Researcher: The target is an HTH arsR-type domain-containing protein from Streptosporangiaceae: MQMGSDIELTDAARGLLKALASDTRQQILMLFAGGIELTVGQVAERMDLAQSATSTHLATLRDGGVLASRREWKTVYYRADPARIGQALADLQAGLQACCPPAGCSPGACG

The starting antibody Fv is: VH: QITLKESGPTLVKPTQTLTLTCTVSGFSVTDNGVHWIRQPPGKALEWLGVIRLDGFTSYNAAFMSRLTITKDNSKNQVVLTMNNMDPVDTATYYCARLGGYDEYIAYWGQGTLVTVSS VL: DIQMTQSPSSLSASVGDRVTITCKASQDIIDEVAWYQQKPGKAPKLLIYDASTRATGVPDRFSGSGYGTDFTFTISSLQPEDIATYFCQQQLDVRTTFGQGTKLEIK

Structure prediction before any mutation:
Amino acid sequence: MQMGSDIELTDAARGLLKALASDTRQQILMLFAGGIELTVGQVAERMDLAQSATSTHLATLRDGGVLASRREWKTVYYRADPARIGQALADLQAGLQACCPPAGCSPGACG
Amino acid sequence: QITLKESGPTLVKPTQTLTLTCTVSGFSVTDNGVHWIRQPPGKALEWLGVIRLDGFTSYNAAFMSRLTITKDNSKNQVVLTMNNMDPVDTATYYCARLGGYDEYIAYWGQGTLVTVSS
Amino acid sequence: DIQMTQSPSSLSASVGDRVTITCKASQDIIDEVAWYQQKPGKAPKLLIYDASTRATGVPDRFSGSGYGTDFTFTISSLQPEDIATYFCQQQLDVRTTFGQGTKLEIK
């Protein structure tokens, strides 16, 4: 029987973990505080990173559901995606509580 | 003409605090970040940290407990402060800036040798 | 942190020789590598960025290649003024790291 091994994190939770497994990407995310939109060039300037490295990080954050993007003419704008971040955090919490509940609690029983 | 120049003491005693100033010309510290990098004699370069145009900093984890980088926008200067100096901190200290879009660090100061000894 | 392992640590060659230096990254850094020349007592000078692009004013004899984790720097015909230490740097991450350097001497 597959005890414990049947508990899998959702794709959303895994995406969030991969996207934020970098100190650089964590710092980039904080630039989007307040719901602002930024281009690759604006992020690169604020992070003091080359644009090629910045573009790679932004794509990783978008693929992980942390950022969303839109195109206006030739320019791509990024912004935080709090709805997808929130769902991924909820999924991660649910998965960890199913796996590893706090002491004195059974799965699903602690509030 | 973009230039960076490090200044400060060249001799520091163990346990003392090092303060170095990077004076920049040809650009504003409000438009570009400035990096600090050191090189112990005969050894590899070690990145210490960066202060970005908006004042946010990032530090090398090995140094962050005793390292502070600040700036004075009106003087166009960046200041490195490193506490509790030790003889192993003897090195040439550089301030530096990115070149352009994809040119990472291309503008370097001439460097200043800081010796830590009794 | 992303580790850059450079080889050889030193190299002797004759004027006119082809010189090759390598760096290996501890993880995939795509093409986010730079190569520097440093002469004794001087600040480093950027030669190559994005693995293969020469910086402005850098002679044609200097070139770079590679992708992923394995990178190569080449001097096609060594000149007397090329005596220096050469090193690589990864620039994918804000916490940039440097190779240990290769000291190049003329025989």

Where do they meet?

Modeller: The structures and binding effects here are all computed rather than measured. HC and LC mark the binder's heavy and light chains, each numbered sequentially. The site is the target's D48–A50 loop and nearby helices. HC G33 and H35 hydrogen-bond to target D48, CDR-H2 reaches target Q27 and E45–M47, and CDR-H3 follows target D48–S52. The light chain meets target D23, T24 and the helix from S52 to H57.

Researcher: What does the first trial give, with HC R52E in CDR-H2 and LC R95K in CDR-L3?

Modeller: Predicted binding is much weaker. HC R52 hydrogen-bonds to target Q27 and lies against M47, while LC R95 forms a salt bridge with target D23. The variant has no reliable pose, and neither swap can be singled out. The start remains the template, our best design so far.

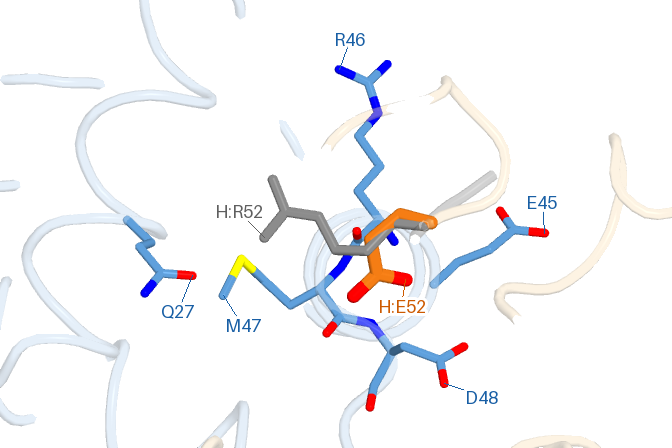
HC R52E overlaid on the earlier pose near target Q27 and M47, with the old side chain gray, the new orange and target residues blue. The close-ups each come from a single predicted structure, whose polar contacts are dashed; the description keeps to bonds found in a majority of the models.

Researcher: And HC R52N alone?

Modeller: Predicted binding is about the same. Asparagine trades the contacts with target Q27 and M47 for packing against R46 and a hydrogen bond to its backbone, so a positive charge seems unnecessary here. The template keeps arginine.

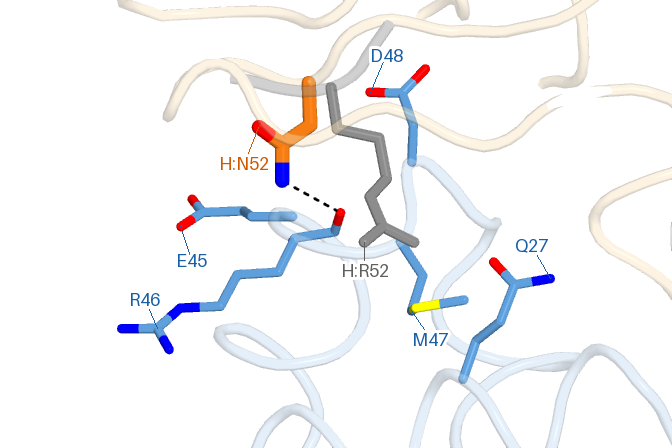
HC R52N near target Q27, R46 and M47.

Researcher: What about HC G33H in CDR-H1?

Modeller: The calculation disfavors it. The glycine backbone hydrogen-bonds to target D48, and the histidine variant cannot be placed confidently. So close an approach probably leaves little room for a ring.

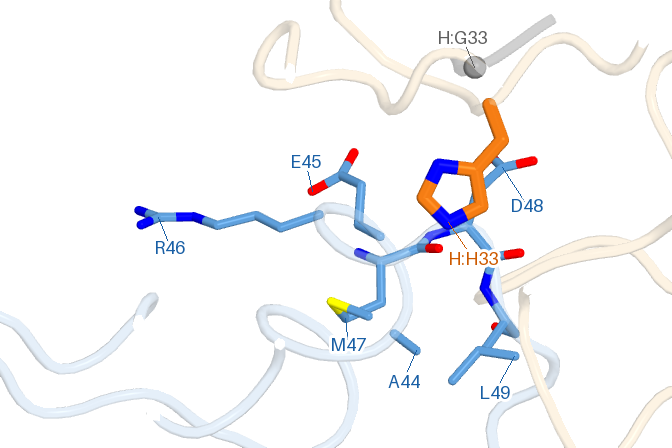
HC G33H overlaid on the earlier pose beside target A44–L49.

Researcher: How does LC R95S fare?

Modeller: The modelled interaction gets stronger, and this becomes the template. Serine gives up the salt bridge to target D23 and makes no lasting contact of its own, so the contacts do not explain the gain.

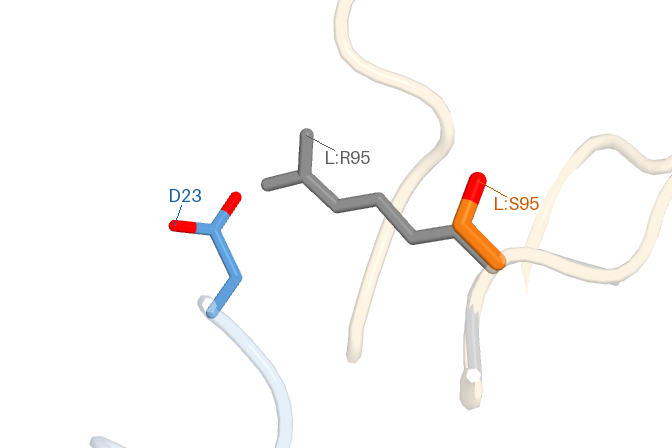
LC R95S near target D23.

Researcher: And LC Q91F, also in CDR-L3?

Modeller: That is a far poorer predicted binder. Glutamine only grazes target L49 and A53, and with phenylalanine no dependable pose emerges. A rigid ring may crowd the interface or distort the binder's loop.

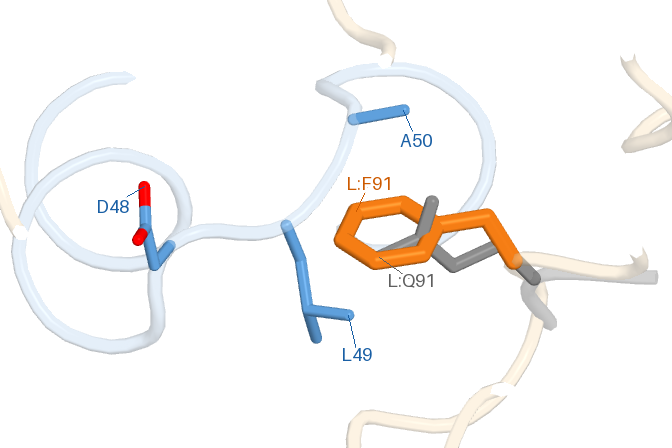
LC Q91F beside target D48, L49 and A50.

Researcher: What happens with HC Y104E in CDR-H3?

Modeller: Predicted binding hardly changes, so the template stays. Tyrosine rests against target A50; glutamate finds no steady partner, but HC E103 takes over that packing, perhaps compensating. HC L98 also loses target D48 and L49, and HC D102 its bond to the target S52 backbone.

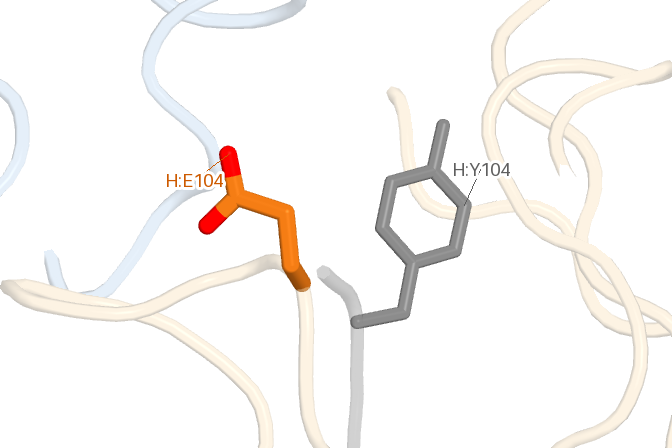
HC Y104E, with the old binder overlaid on the new pose.

Researcher: And HC N32R in CDR-H1?

Modeller: The calculation favors it, and it joins the template. Both side chains merely brush target D48, and HC L98 loses its packing there. Longer-range attraction between arginine and that aspartate is plausible, but no new contact accounts for the gain.

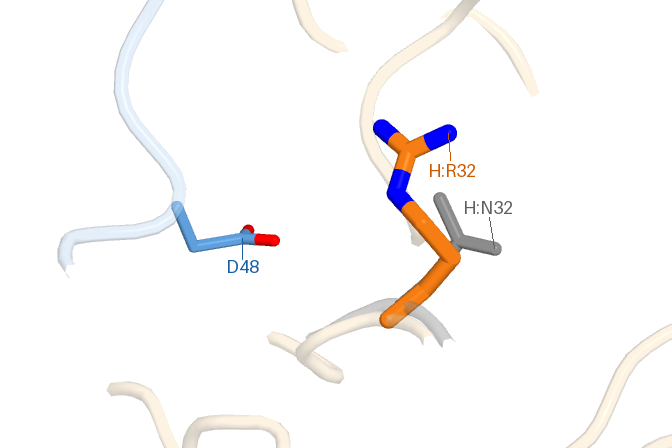
HC N32R near target D48.

Researcher: What does LC I30D do in CDR-L1?

Modeller: The modelled interaction is essentially unchanged. Packing against target T56 becomes a hydrogen bond to it. Threonine offers both a methyl and a hydroxyl, which may let it suit either partner. Isoleucine stays.

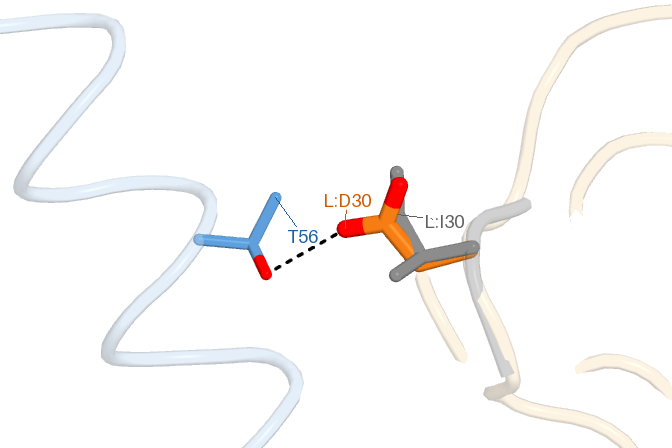
LC I30D beside target T56.

Researcher: What about HC S58N in CDR-H2 together with LC S95R?

Modeller: Predicted binding is stronger, and both enter the template. Asparagine keeps serine's hydrogen bond to target Q27, and the restored arginine regains the salt bridge with target D23. HC F56 now packs against target Q27, HC L98 returns to target D48, and HC R52 shifts a hydrogen bond from the backbone of target M47 to that of R46. LC L92 loses target T56. This trial cannot divide the credit between the swaps.

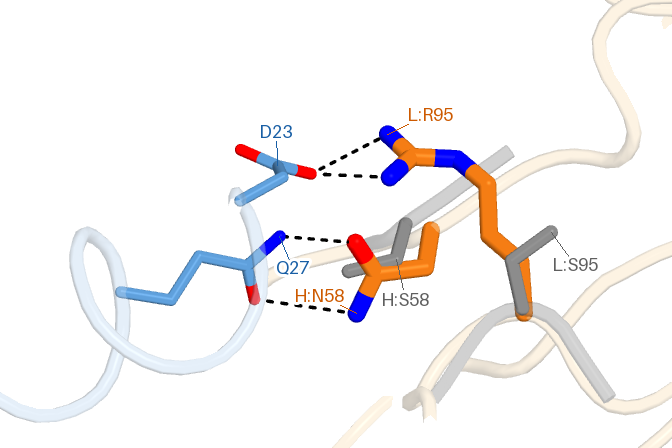
HC S58N and LC S95R with target D23 and Q27.

Researcher: And HC G33K with HC Y101L, in CDR-H1 and CDR-H3?

Modeller: The pair is heavily disfavored by the calculation. In the template, HC G33 bonds to target D48, while HC Y101 packs against target Q51 and hydrogen-bonds to it, including backbone to backbone. The variant has no trustworthy pose. Crowding at HC position 33 would fit the histidine result, but either swap could contribute.

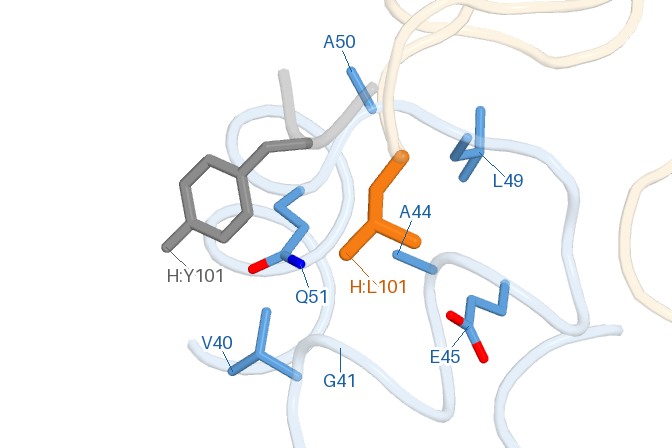
HC Y101L overlaid on the earlier pose near target L49, A50 and Q51.

Researcher: How about LC D93M in CDR-L3?

Modeller: The modelled interaction gets much weaker. Aspartate's hydrogen bond to target T24 disappears, and methionine lies against target H57 instead. HC L53, F56 and Y104 also lose their packing against target R46, Q27 and A50, respectively. That polar bond may help seat the whole Fv, and the template retains it.

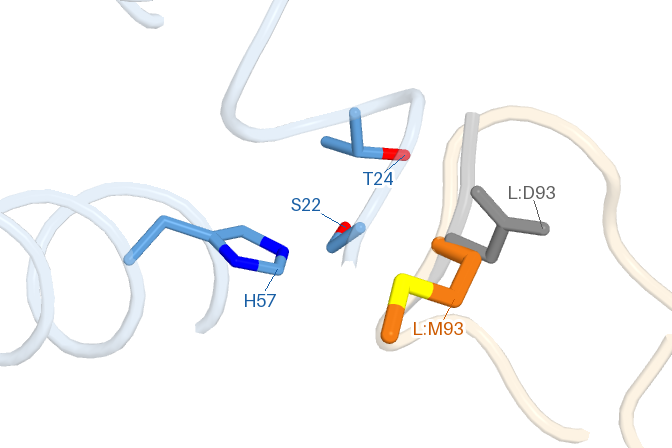
LC D93M near target S22, T24 and H57.

Researcher: And LC E32D in CDR-L1?

Modeller: Predicted binding holds level. The shorter acid still hydrogen-bonds to target S52 and touches A53, though it loses the packing against S52 and the bond to the A53 backbone. What remains appears sufficient. The template keeps glutamate.

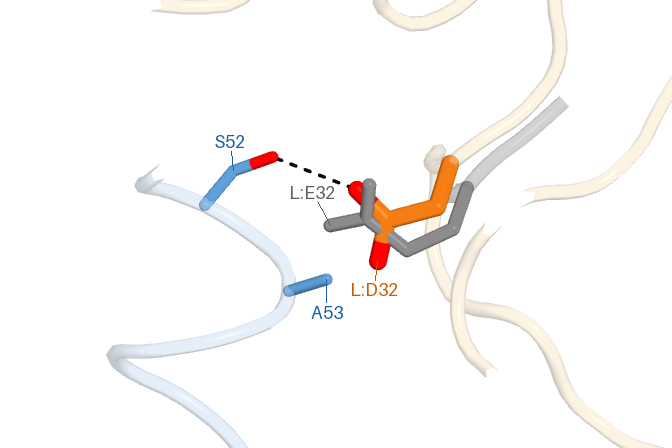
LC E32D beside target S52 and A53.

Researcher: What comes of HC R52L?

Modeller: It is a much poorer predicted binder. Arginine bonds to target Q27 and the R46 backbone and rests on M47; the leucine variant cannot be positioned reliably. Since asparagine is tolerated in an earlier template, the likely problem is that leucine's side chain cannot hydrogen-bond.

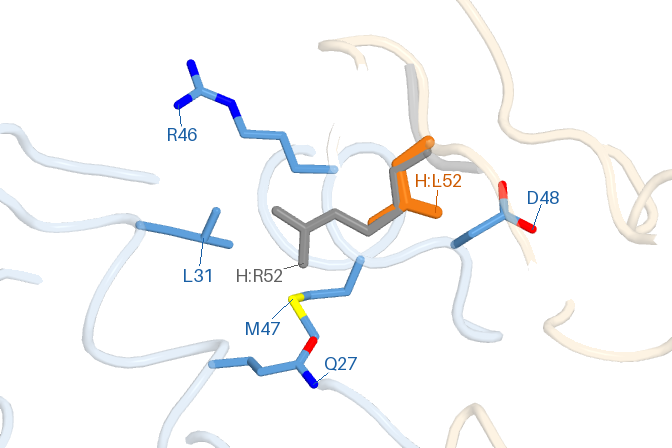
HC R52L overlaid on the earlier pose near target Q27, R46 and M47.

Researcher: And HC N58D?

Modeller: Predicted binding is weaker, so asparagine stays. The hydrogen bond to target Q27 survives, but HC L53 and F56 lose their packing against target R46 and Q27, and LC Q91 loses its bond to the target D48 backbone. Repulsion from nearby target D23 could be responsible.

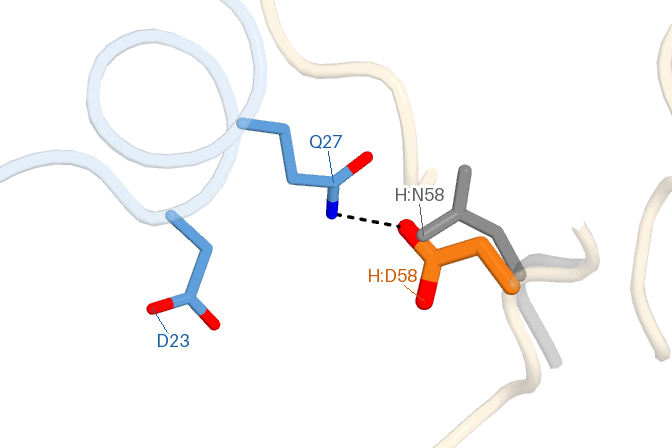
HC N58D near target D23 and Q27.

Researcher: What about HC Y101H?

Modeller: The calculation has no clear preference, and the template is unchanged. Tyrosine's packing and hydrogen bonds with target Q51 give way to glancing contact with A50 and Q51. The contacts do not explain why this costs so little.

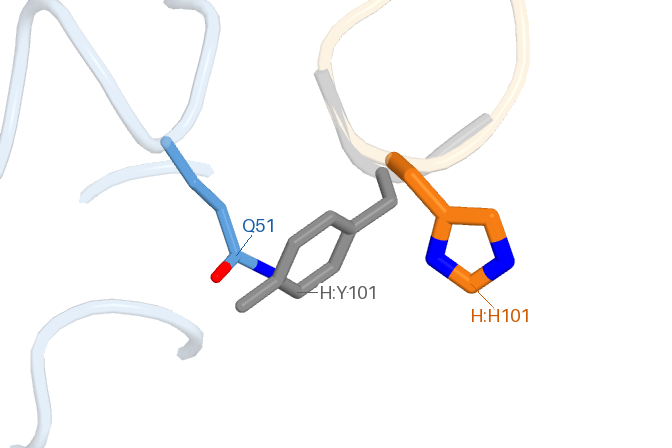
HC Y101H beside target Q51.

Researcher: Which design comes out best overall?

Modeller: The one carrying HC N32R and HC S58N, with LC R95 back as it began. It is a far better predicted binder than the start, with a confidently modelled interface: VH: QITLKESGPTLVKPTQTLTLTCTVSGFSVTDRGVHWIRQPPGKALEWLGVIRLDGFTNYNAAFMSRLTITKDNSKNQVVLTMNNMDPVDTATYYCARLGGYDEYIAYWGQGTLVTVSS VL: DIQMTQSPSSLSASVGDRVTITCKASQDIIDEVAWYQQKPGKAPKLLIYDASTRATGVPDRFSGSGYGTDFTFTISSLQPEDIATYFCQQQLDVRTTFGQGTKLEIK

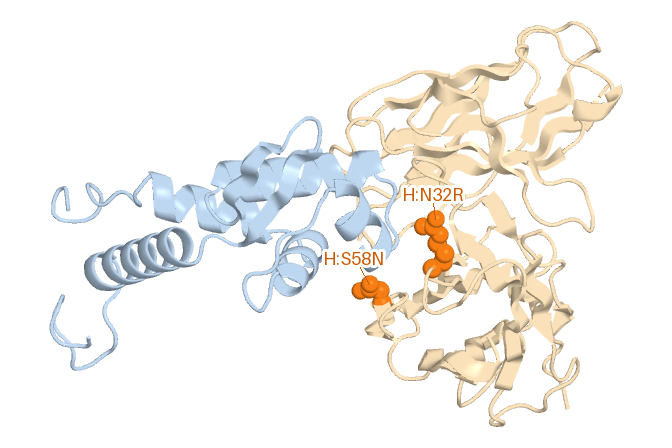
The final complex, with the target pale blue, the binder pale orange, and HC R32 and N58 as orange spheres.

Researcher: So what does this target want from a binder?

Modeller: The predictions favor a close, polar fit around target D48: glycine at HC 33, hydrogen bonds from HC H35 and LC Q91, and arginine nearby at HC 32. Around target Q27 and R46, they favor a hydrogen-bond donor at HC 52 and neutral asparagine over aspartate at HC 58. Target T24 is best served by a hydrogen-bonding partner, aspartate at LC 93.

The calculation is more permissive at HC 101 and 104 and LC 30 and 32, and it does not require the salt bridge from LC R95 to target D23. It argues against bulk at HC 33, an aromatic ring at LC 91, negative charge at HC 58, and hydrophobic replacements at HC 52 or LC 93.